# Nanobody variants against a peptidyl-prolyl isomerase

Target, a peptidyl-prolyl cis-trans isomerase: MAEKLTFTLDTGDGEHKDVVIKLRPDLAPGHVERITELAKEGFYDGVVFHRVIPGFMAQGGDPTGTGMGGSDKPDLKAEFNSEPHTRGTCSMARTQVPDSANSQFFICFDDAEFLDGQYTVWGQVEEGMEHVDALPKGEPPAQPGKIVKATIA

Starting binder, a 120-residue nanobody (VHH): EVQLVESGGGLVKPGGSLRLSCAASGFTVSDYVMAWFRQAPGKEREFVSAIFRSGITLYADSVKGRFTISRDNAKNSLYLQMNSLRAEDTAVYYCAANDSPPVGIGEVYWGQGTLVTVSS

The predicted pose of the binder on its target:
């Protein structure tokens, strides 16, 4: 039963650290399915966090590391919901078009209530948020942190 | 209107060099993340190189050491200097630009592409 996603991160110190995310298919079933599918395919393995804004969020999920890429799968329909964006919230990146999410996501460092109802929340960090805090900062960071491995449990 | 126009493609022998240009209008190149992608026949479009607003550059492993991305803010243009070309570099090369909003992906704008053929 796929209830959790684990990102094993490398934040630049050579140590691998797990971040455990509770998946929320009750909020965003299509997005959880996409994230699970991509994780199982190894799509996120080696992918950097290319935009990490202190006090706001860390963004990743683009294998090119540029913010311009995604998967070869069709864009997702929006699944905007009432779950608030708070510390550890996992939400899906998109363009100004609501039905444009694909593979990029972000993890909030702190409350970001101006996003509420306008982005698809699909998960919540349960363990290892301090490892997300340790991701190098920047747009892009000079030495980006990365997902070594994404696994589903 | 955002517009990206590539030029400089052509036929070149293995080991040769080409310089691609991308003339941008409707925005300032230094305010955007600028990139080159390429697509060989029957393959997915793949990342080649990017230059971020900060000036940080990024290269795909397959081109590292052979290709150099640069921009000229006065001419509002992006360049790709391609050296030591190989047959596997044969592709249509696309200029891309992304405004990179605070959250989300931003709009990605694509040029029409310029063909590079590396062949004896």
């Amino acid at each position: 039963m796929a209830e959790k996603l684990t990102f094993t991160l490398d934040t630049g110190d050579g140590e691998h650290k797990d971040v455990v995310i509770k998946l929320r298919p009750d909020l965003a079933p299509g997005h959880v399915e996409r994230i699970t599918e991509l994780a199982k395919e190894g799509f996120y393995d080696g992918v950097v966090f290319h935009r990490v804004i202190p006090g706001f969020m860390a963004q990743g999920g683009d294998p090119t590391g540029t913010g311009m890429g995604g998967s070869d799968k069709p864009d997702l329909k929006a699944e905007f919901n009432s779950e608030p964006h708070t510390r550890g919230t996992c939400s899906m990146a998109r363009t100004q078009v609501p039905d444009s999410a694909n593979s990029q996501f972000f993890i909030c460092f702190d409350d970001a209530e101006f996003l509420d109802g306008q982005y698809t929340v699909w998960g919540q960090v349960e363990e290892g948020m301090e490892h997300v805090d340790a991701l190098p900062k920047g747009e892009p960071p000079a030495q980006p942190g990365k997902i070594v491995k994404a696994t589903i449990a | 209107e955002v517009q990206l126009v590539e030029s400089g493609g052509g036929l070149v022998k293995p080991g040769g060099s080409l310089r691609l240009s991308c003339a941008a209008s409707g925005f300032t190149v230094s305010d955007y993340v600028m990139a080159w992608f390429r697509q060989a026949p029957g393959k997915e479009r793949e990342f080649v190189s990017a230059i971020f607003r900060s000036g940080i550059t990024l290269y795909a492993d397959s081109v590292k050491g052979r290709f150099t991305i640069s921009r000229d803010n006065a001419k509002n243009s992006l360049y790709l200097q391609m050296n030591s070309l190989r047959a596997e570099d044969t592709a249509v090369y696309y200029c891309a630009a992304n405004d990179s909003p605070p959250v989300g992906i931003g709009e990605v704008y694509w040029g029409q592409g310029t063909l590079v053929t590396v062949s004896s």

The site combines target strand residues Arg51, Phe56 and Gln59, helical Leu115, and loops around Met68, Arg94 and Pro140. The nanobody's CDR3 loop reaches the strands and the target's Arg94 loop, CDR2 meets target Thr66, Glu139 and Pro140, and side chains from CDR1, CDR3 and the framework surround target Met68.

Numbering is sequential along each chain, not an antibody scheme. Residues belong to the binder unless assigned to the target. Each variant is made from, and compared with, the best design so far, the incumbent. All structures and outcomes here are computed predictions, plausible but untested by experiment.

## 1. What do M34Y, I56F and A97L do together?

Result: The variant comes out far behind the start in the prediction.

Met34 and Ala97 only graze target Met68, while Ile56 rests on target Pro140. All three grow, and no reliable binding pose emerges. Crowding is plausible, but cannot be traced to one edit.

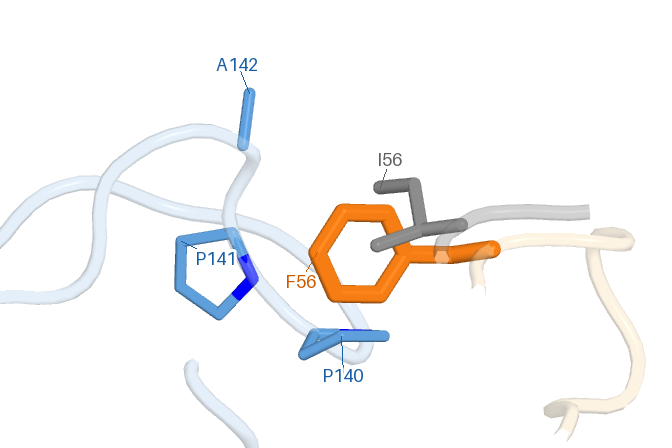
I56F beside target Pro140, Pro141 and Ala142, with the old side chain gray, the new one orange and target residues blue. Dashes in these pictures mark polar contacts in a single prediction; the description keeps to bonds found in a majority of the models.

## 2. How do F52I, A96V and G106P fare?

Result: Together they are predicted to be strongly deleterious.

Phe52 lies against target Thr66 and Pro140; Ala96 and Gly106 skim target Met68 and Thr95, respectively. The variant cannot be placed with confidence, perhaps because it loses a broad aromatic face or because proline restricts CDR3.

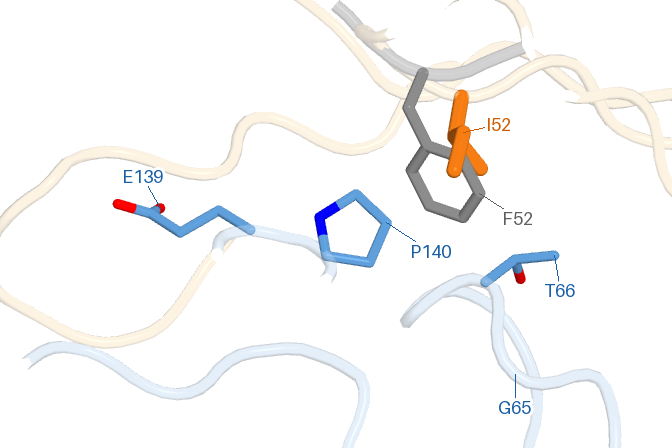
F52I with target Gly65, Thr66, Glu139 and Pro140.

## 3. What follows from A50Q, R53M and P101W?

Result: By the score, this variant is far inferior.

In the incumbent, Arg53 forms a salt bridge with target Glu139, the Pro101 backbone hydrogen-bonds to target Arg51, and Ala50 brushes target Thr66. Methionine cannot keep the charge pair, and the other edits add bulk. Either could explain the lack of a dependable pose.

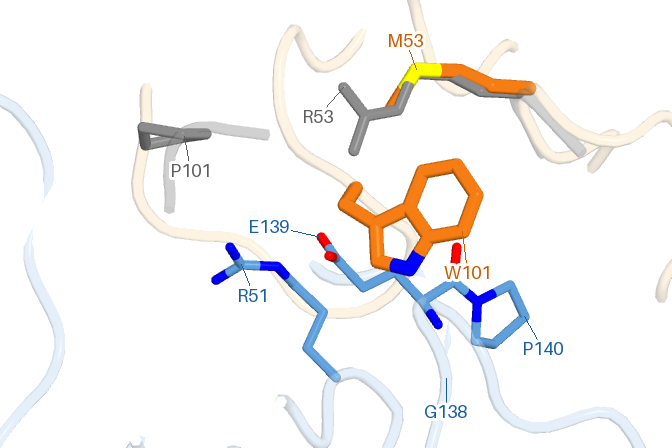
P101W and R53M, laid onto the incumbent's pose, near target Arg51 and Glu139.

## 4. What does I105P do on its own?

Result: It is predicted to be highly deleterious.

Ile105 in CDR3 packs against target Ala93, Arg94, Thr95 and Gln104, and shares a backbone hydrogen bond with that arginine. With proline, the placement becomes uncertain. Proline has no backbone NH and restricts the chain, so it may spoil both the pairing and the packing.

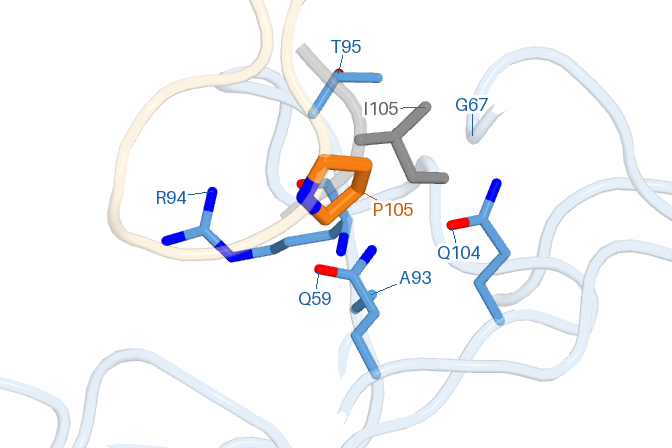
I105P among target Ala93, Arg94, Thr95 and Gln104.

## 5. How does a variant with I56T, L58V and V103I compare?

Result: It falls far behind in the prediction.

Ile56 and Leu58 touch target Pro140 and Gly65, respectively, while Val103 occupies a hydrophobic patch of target Phe56, Phe106, Leu115 and Tyr119. These modest-looking edits leave no trustworthy pose. Shortening the CDR2 side chains may loosen their packing, or isoleucine may fit the patch poorly.

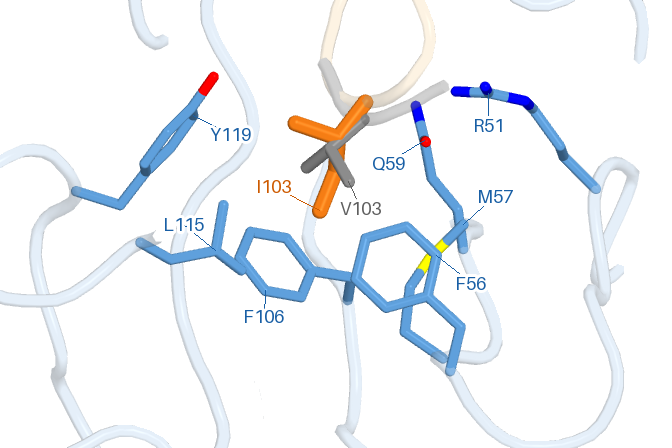
V103I facing target Phe56, Phe106, Leu115 and Tyr119.

## 6. What happens with A35V and S54N?

Result: The pair is far inferior by the score.

Ala35 sits against target Met68, whereas Ser54 hardly reaches target Pro140. No convincing complex is modelled. Branched valine may crowd the methionine, although the asparagine could also contribute.

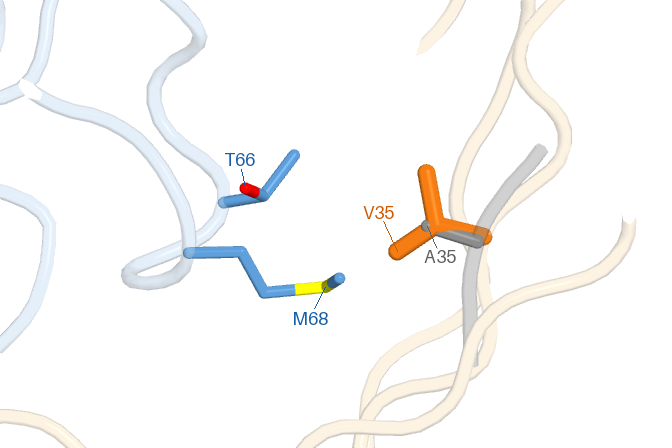
A35V next to target Thr66 and Met68.

## 7. What is the effect of A35N alone?

Result: The prediction puts it far behind the incumbent.

A larger, polar amide replaces the methyl group that meets target Met68, and this suffices to leave the pose unresolved. Position 35 appears to have little room, which would also fit the valine result.

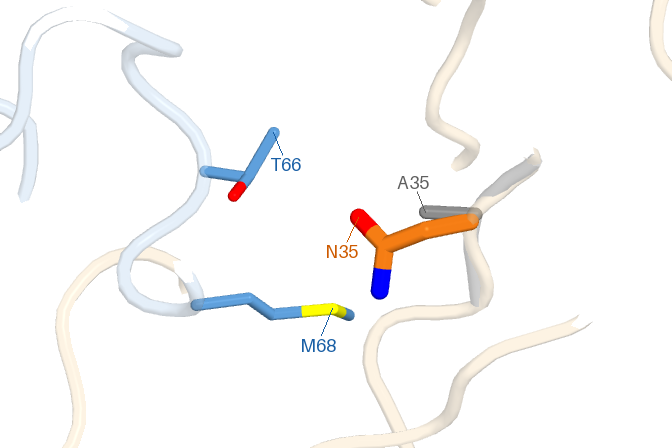
A35N, laid onto the incumbent's pose, with target Thr66 and Met68.

## 8. Where do I56M and N98V leave the design?

Result: The combination is predicted to be severely deleterious, and the start remains the incumbent.

Ile56 contacts target Pro140, and Asn98 contacts target Met68. The first becomes more flexible, the second branched and nonpolar. Without a reliable pose, the contacts cannot say which matters.

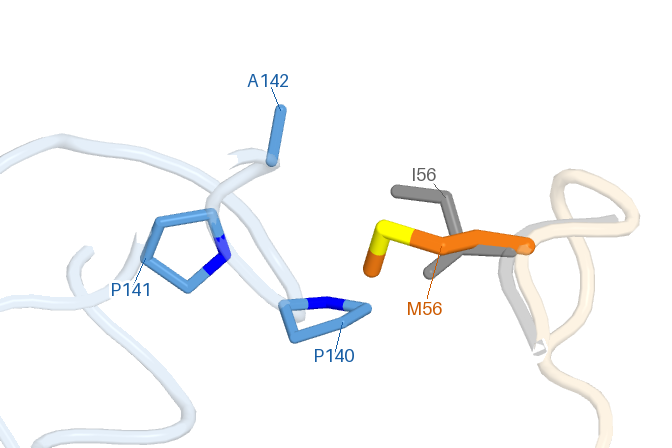
I56M, laid onto the incumbent's pose, beside target Pro140, Pro141 and Ala142.

## 9. What does P102R do?

Result: This variant comes out ahead in the prediction and becomes the incumbent.

Arg102 keeps the backbone hydrogen bond that proline makes to target Arg51 and adds packing against target Phe56. Arginine's long chain and flat charged tip both suit an aromatic neighbour, so the extra reach plausibly explains the gain.

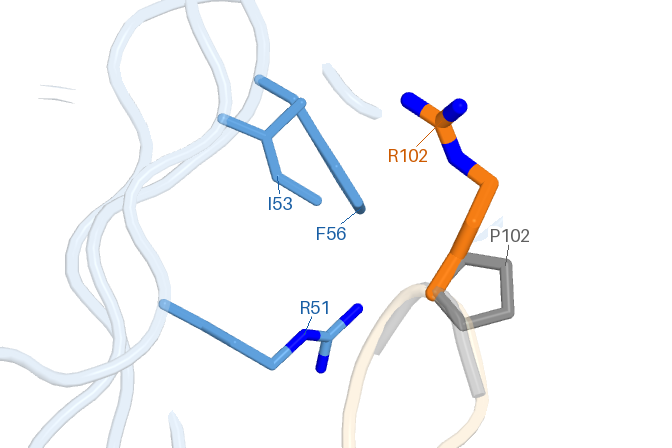
P102R with target Arg51, Ile53 and Phe56.

## 10. How do V103A and G104T fare?

Result: The variant is inferior by the score and is set aside.

Ala103 still touches target Phe56 and Leu115 but loses target Phe106 and Tyr119. Thr104 reaches that tyrosine, yet lacks glycine's backbone hydrogen bond to target Gln59. The new contact apparently fails to repay these losses.

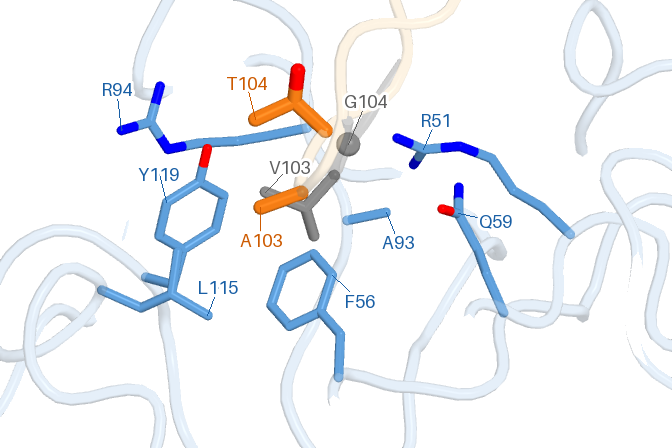
V103A and G104T near target Phe56, Gln59, Leu115 and Tyr119.

## 11. What changes with R102T?

Result: The edit is predicted to be deleterious, so Arg102 stays.

Threonine preserves the backbone bond to target Arg51 but gives up target Phe56. Both proline and threonine miss this ring and trail arginine, which suggests that side-chain reach matters here.

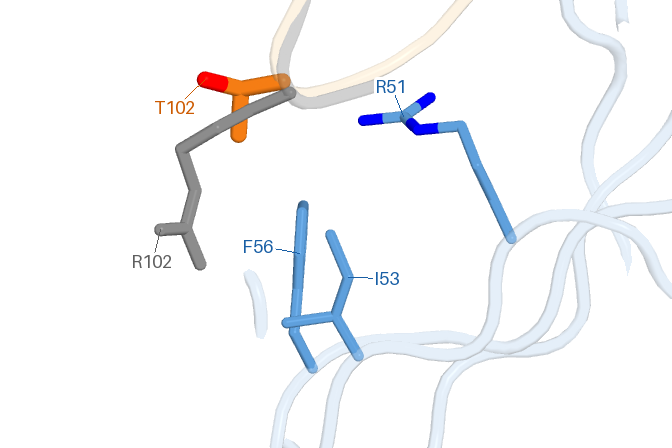
R102T with target Arg51, Ile53 and Phe56.

## 12. What do V33I, S100P and I105R do together?

Result: The variant is superior by the score, and all three edits carry forward.

Ile33 packs against target Met68, as valine does. Pro100 settles against target Arg51, which serine only grazes. Arg105 retains isoleucine's contacts and adds a hydrogen bond to the backbone of target Ser100, while Val103 picks up target Met57. Closer packing or a stiffer CDR3 may help, but no edit can take sole credit.

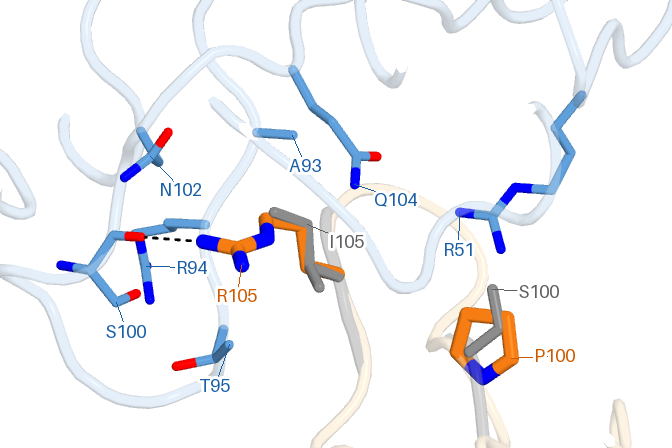
I105R and S100P with target Arg51, Arg94, Thr95, Ser100 and Gln104.

## 13. What follows from P100D, P101D and R102P?

Result: In the prediction, the variant lands far behind.

This stretch holds target Arg51 through Pro100 packing and backbone bonds from Pro101 and Arg102, which also meets target Phe56. Aspartates might seem natural partners for an arginine, yet no credible pose results. Loop shape may matter more than charge, though losing Arg102 confounds the comparison.

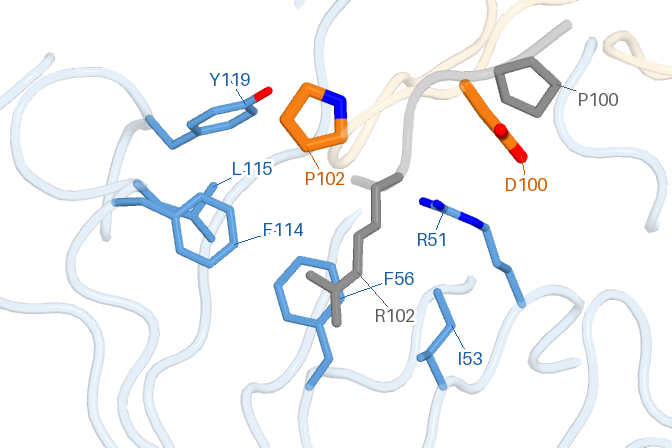
R102P and P100D near target Arg51, Ile53 and Phe56.

## 14. How does a variant with N98Q and R105I compare?

Result: The pair is predicted to be beneficial, giving a new incumbent.

Gln98, one methylene longer than asparagine, stays on target Met68 and gains a hydrogen bond to the backbone of target Gly67. Restored Ile105 keeps the packing and backbone pairing around target Arg94 but drops the bond to target Ser100. Val103 also loses target Met57, and Gly104 a backbone bond to target Arg51. Glutamine's new bond may outweigh these losses, but neither edit is tested alone.

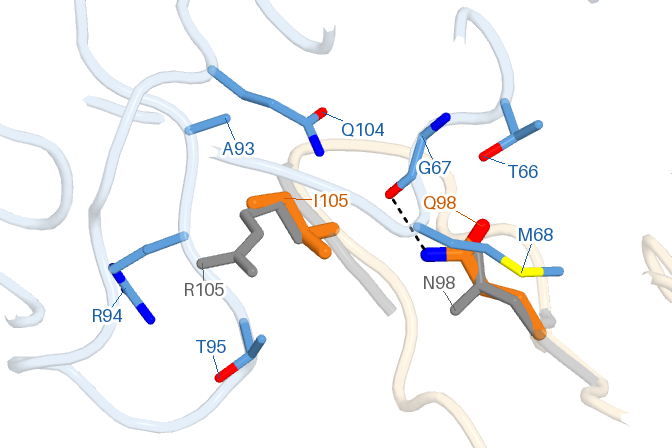
R105I and N98Q with target Gly67, Met68, Arg94 and Gln104.

## 15. What happens with Q98R, R102P and V108I?

Result: By the score, the variant is far inferior.

Arg98 still bonds to the backbone of target Gly67, and packs against both it and target Met68. Pro102 keeps the backbone bond to target Arg51, and Ile108 stays on target Met68. Elsewhere, Glu107 gains a hydrogen bond to target Gln96 and Ile56 loses target Ala142. These small shifts do not explain so large a drop, although proline at 102 also trails arginine in the earlier direct comparison.

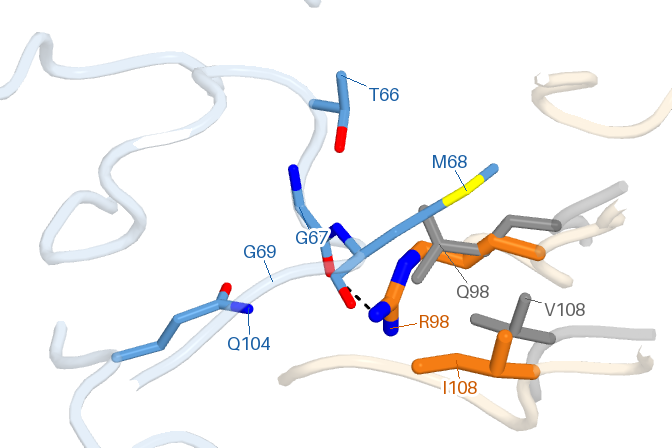
Q98R and V108I around target Gly67 and Met68.

## 16. Where do F52T, R102W and I105E leave the design?

Result: It comes out far behind in the prediction.

The edits remove the ring lying on target Thr66 and Pro140, put a bulky indole near target Arg51, and bring negative charge to the contact with the target's Arg94 loop. No pose is well supported, and any of the three could be responsible.

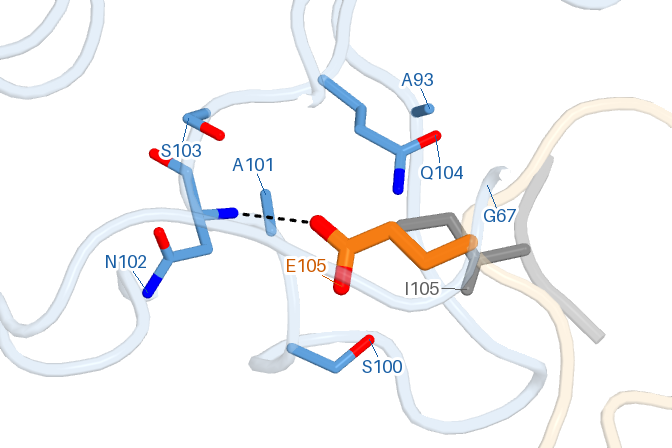
I105E near target Ala93, Ser100, Asn102 and Gln104.

## 17. What is the effect of A35I, R53Y and I105W?

Result: A strongly deleterious effect is predicted.

Isoleucine enlarges the side chain facing target Met68, tyrosine cannot form the salt bridge to target Glu139, and tryptophan needs more room beside target Arg94. The binder has no dependable placement. This echoes the other variants at 35 and 53 without isolating a cause.

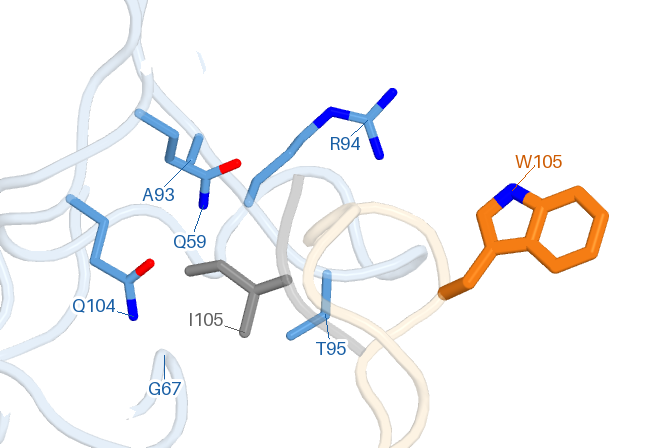
I105W, laid onto the incumbent's pose, among target Ala93, Arg94, Thr95 and Gln104.

## 18. How do I33V, V103Y and V108I fare?

Result: The variant is inferior by the score, and the incumbent stands.

Positions 33 and 108 both keep their contact with target Met68. Val103 in this incumbent packs only against target Phe56, whereas tyrosine also reaches target Phe114, Leu115 and Tyr119. The contacts therefore do not explain the decline: touching more of the target need not improve a design.

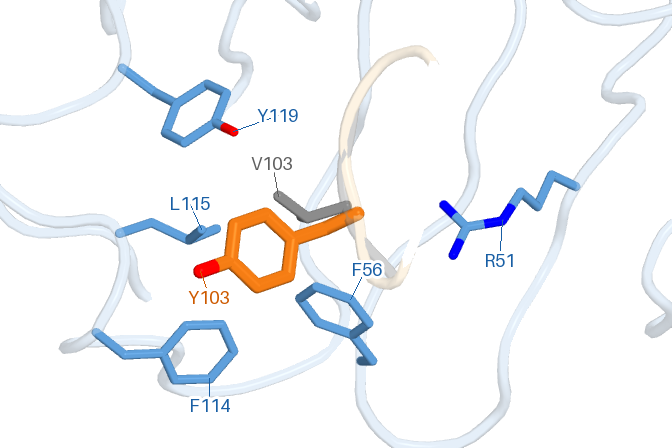
V103Y with target Phe56, Phe114, Leu115 and Tyr119.

## The best design and what the target wants

Variant 14 is the best overall: EVQLVESGGGLVKPGGSLRLSCAASGFTVSDYIMAWFRQAPGKEREFVSAIFRSGITLYADSVKGRFTISRDNAKNSLYLQMNSLRAEDTAVYYCAAQDPPRVGIGEVYWGQGTLVTVSS

It differs from the start by V33I, N98Q, S100P and P102R, comes out far ahead of it in the prediction, and has a confidently modelled interface.

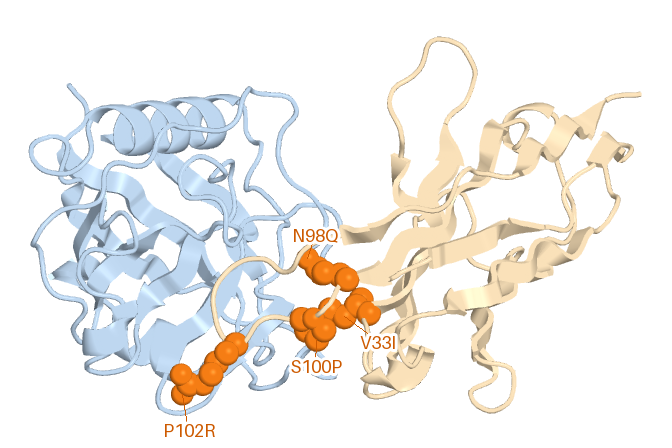
The final complex, with the target pale blue, the binder pale orange and side chains that differ from the start as orange spheres.

The predictions favor a CDR3 that bonds through its backbone: Pro101 and Arg102 to target Arg51, Gly104 to target Gln59, and Ile105 to target Arg94. Arginine at 102 is the only edit shown to help by itself, although its contact with target Phe56 is absent from the final model. The leading designs have proline at 100, valine at 103 against target Phe56, and isoleucine or arginine at 105.

Around target Met68, they favor small Ala35 amid hydrophobic Ile33, Phe37 and Val108, with Gln98 reaching the neighbouring target backbone. Aromatic Phe47 and Phe52 and aliphatic Ile56 and Leu58 cover the target's Thr66 and Pro140 loops, while positive Arg53 pairs with target Glu139. Support for these CDR2 preferences comes only from combined edits, and the framework phenylalanines are never varied.

The clearest things to avoid, each predicted from a single edit, are asparagine at 35, proline at 105, and threonine or proline in place of Arg102. More tentatively, the predictions favor keeping bulk away from 35, acidic residues away from 100 and 101, and the CDR2 contacts intact.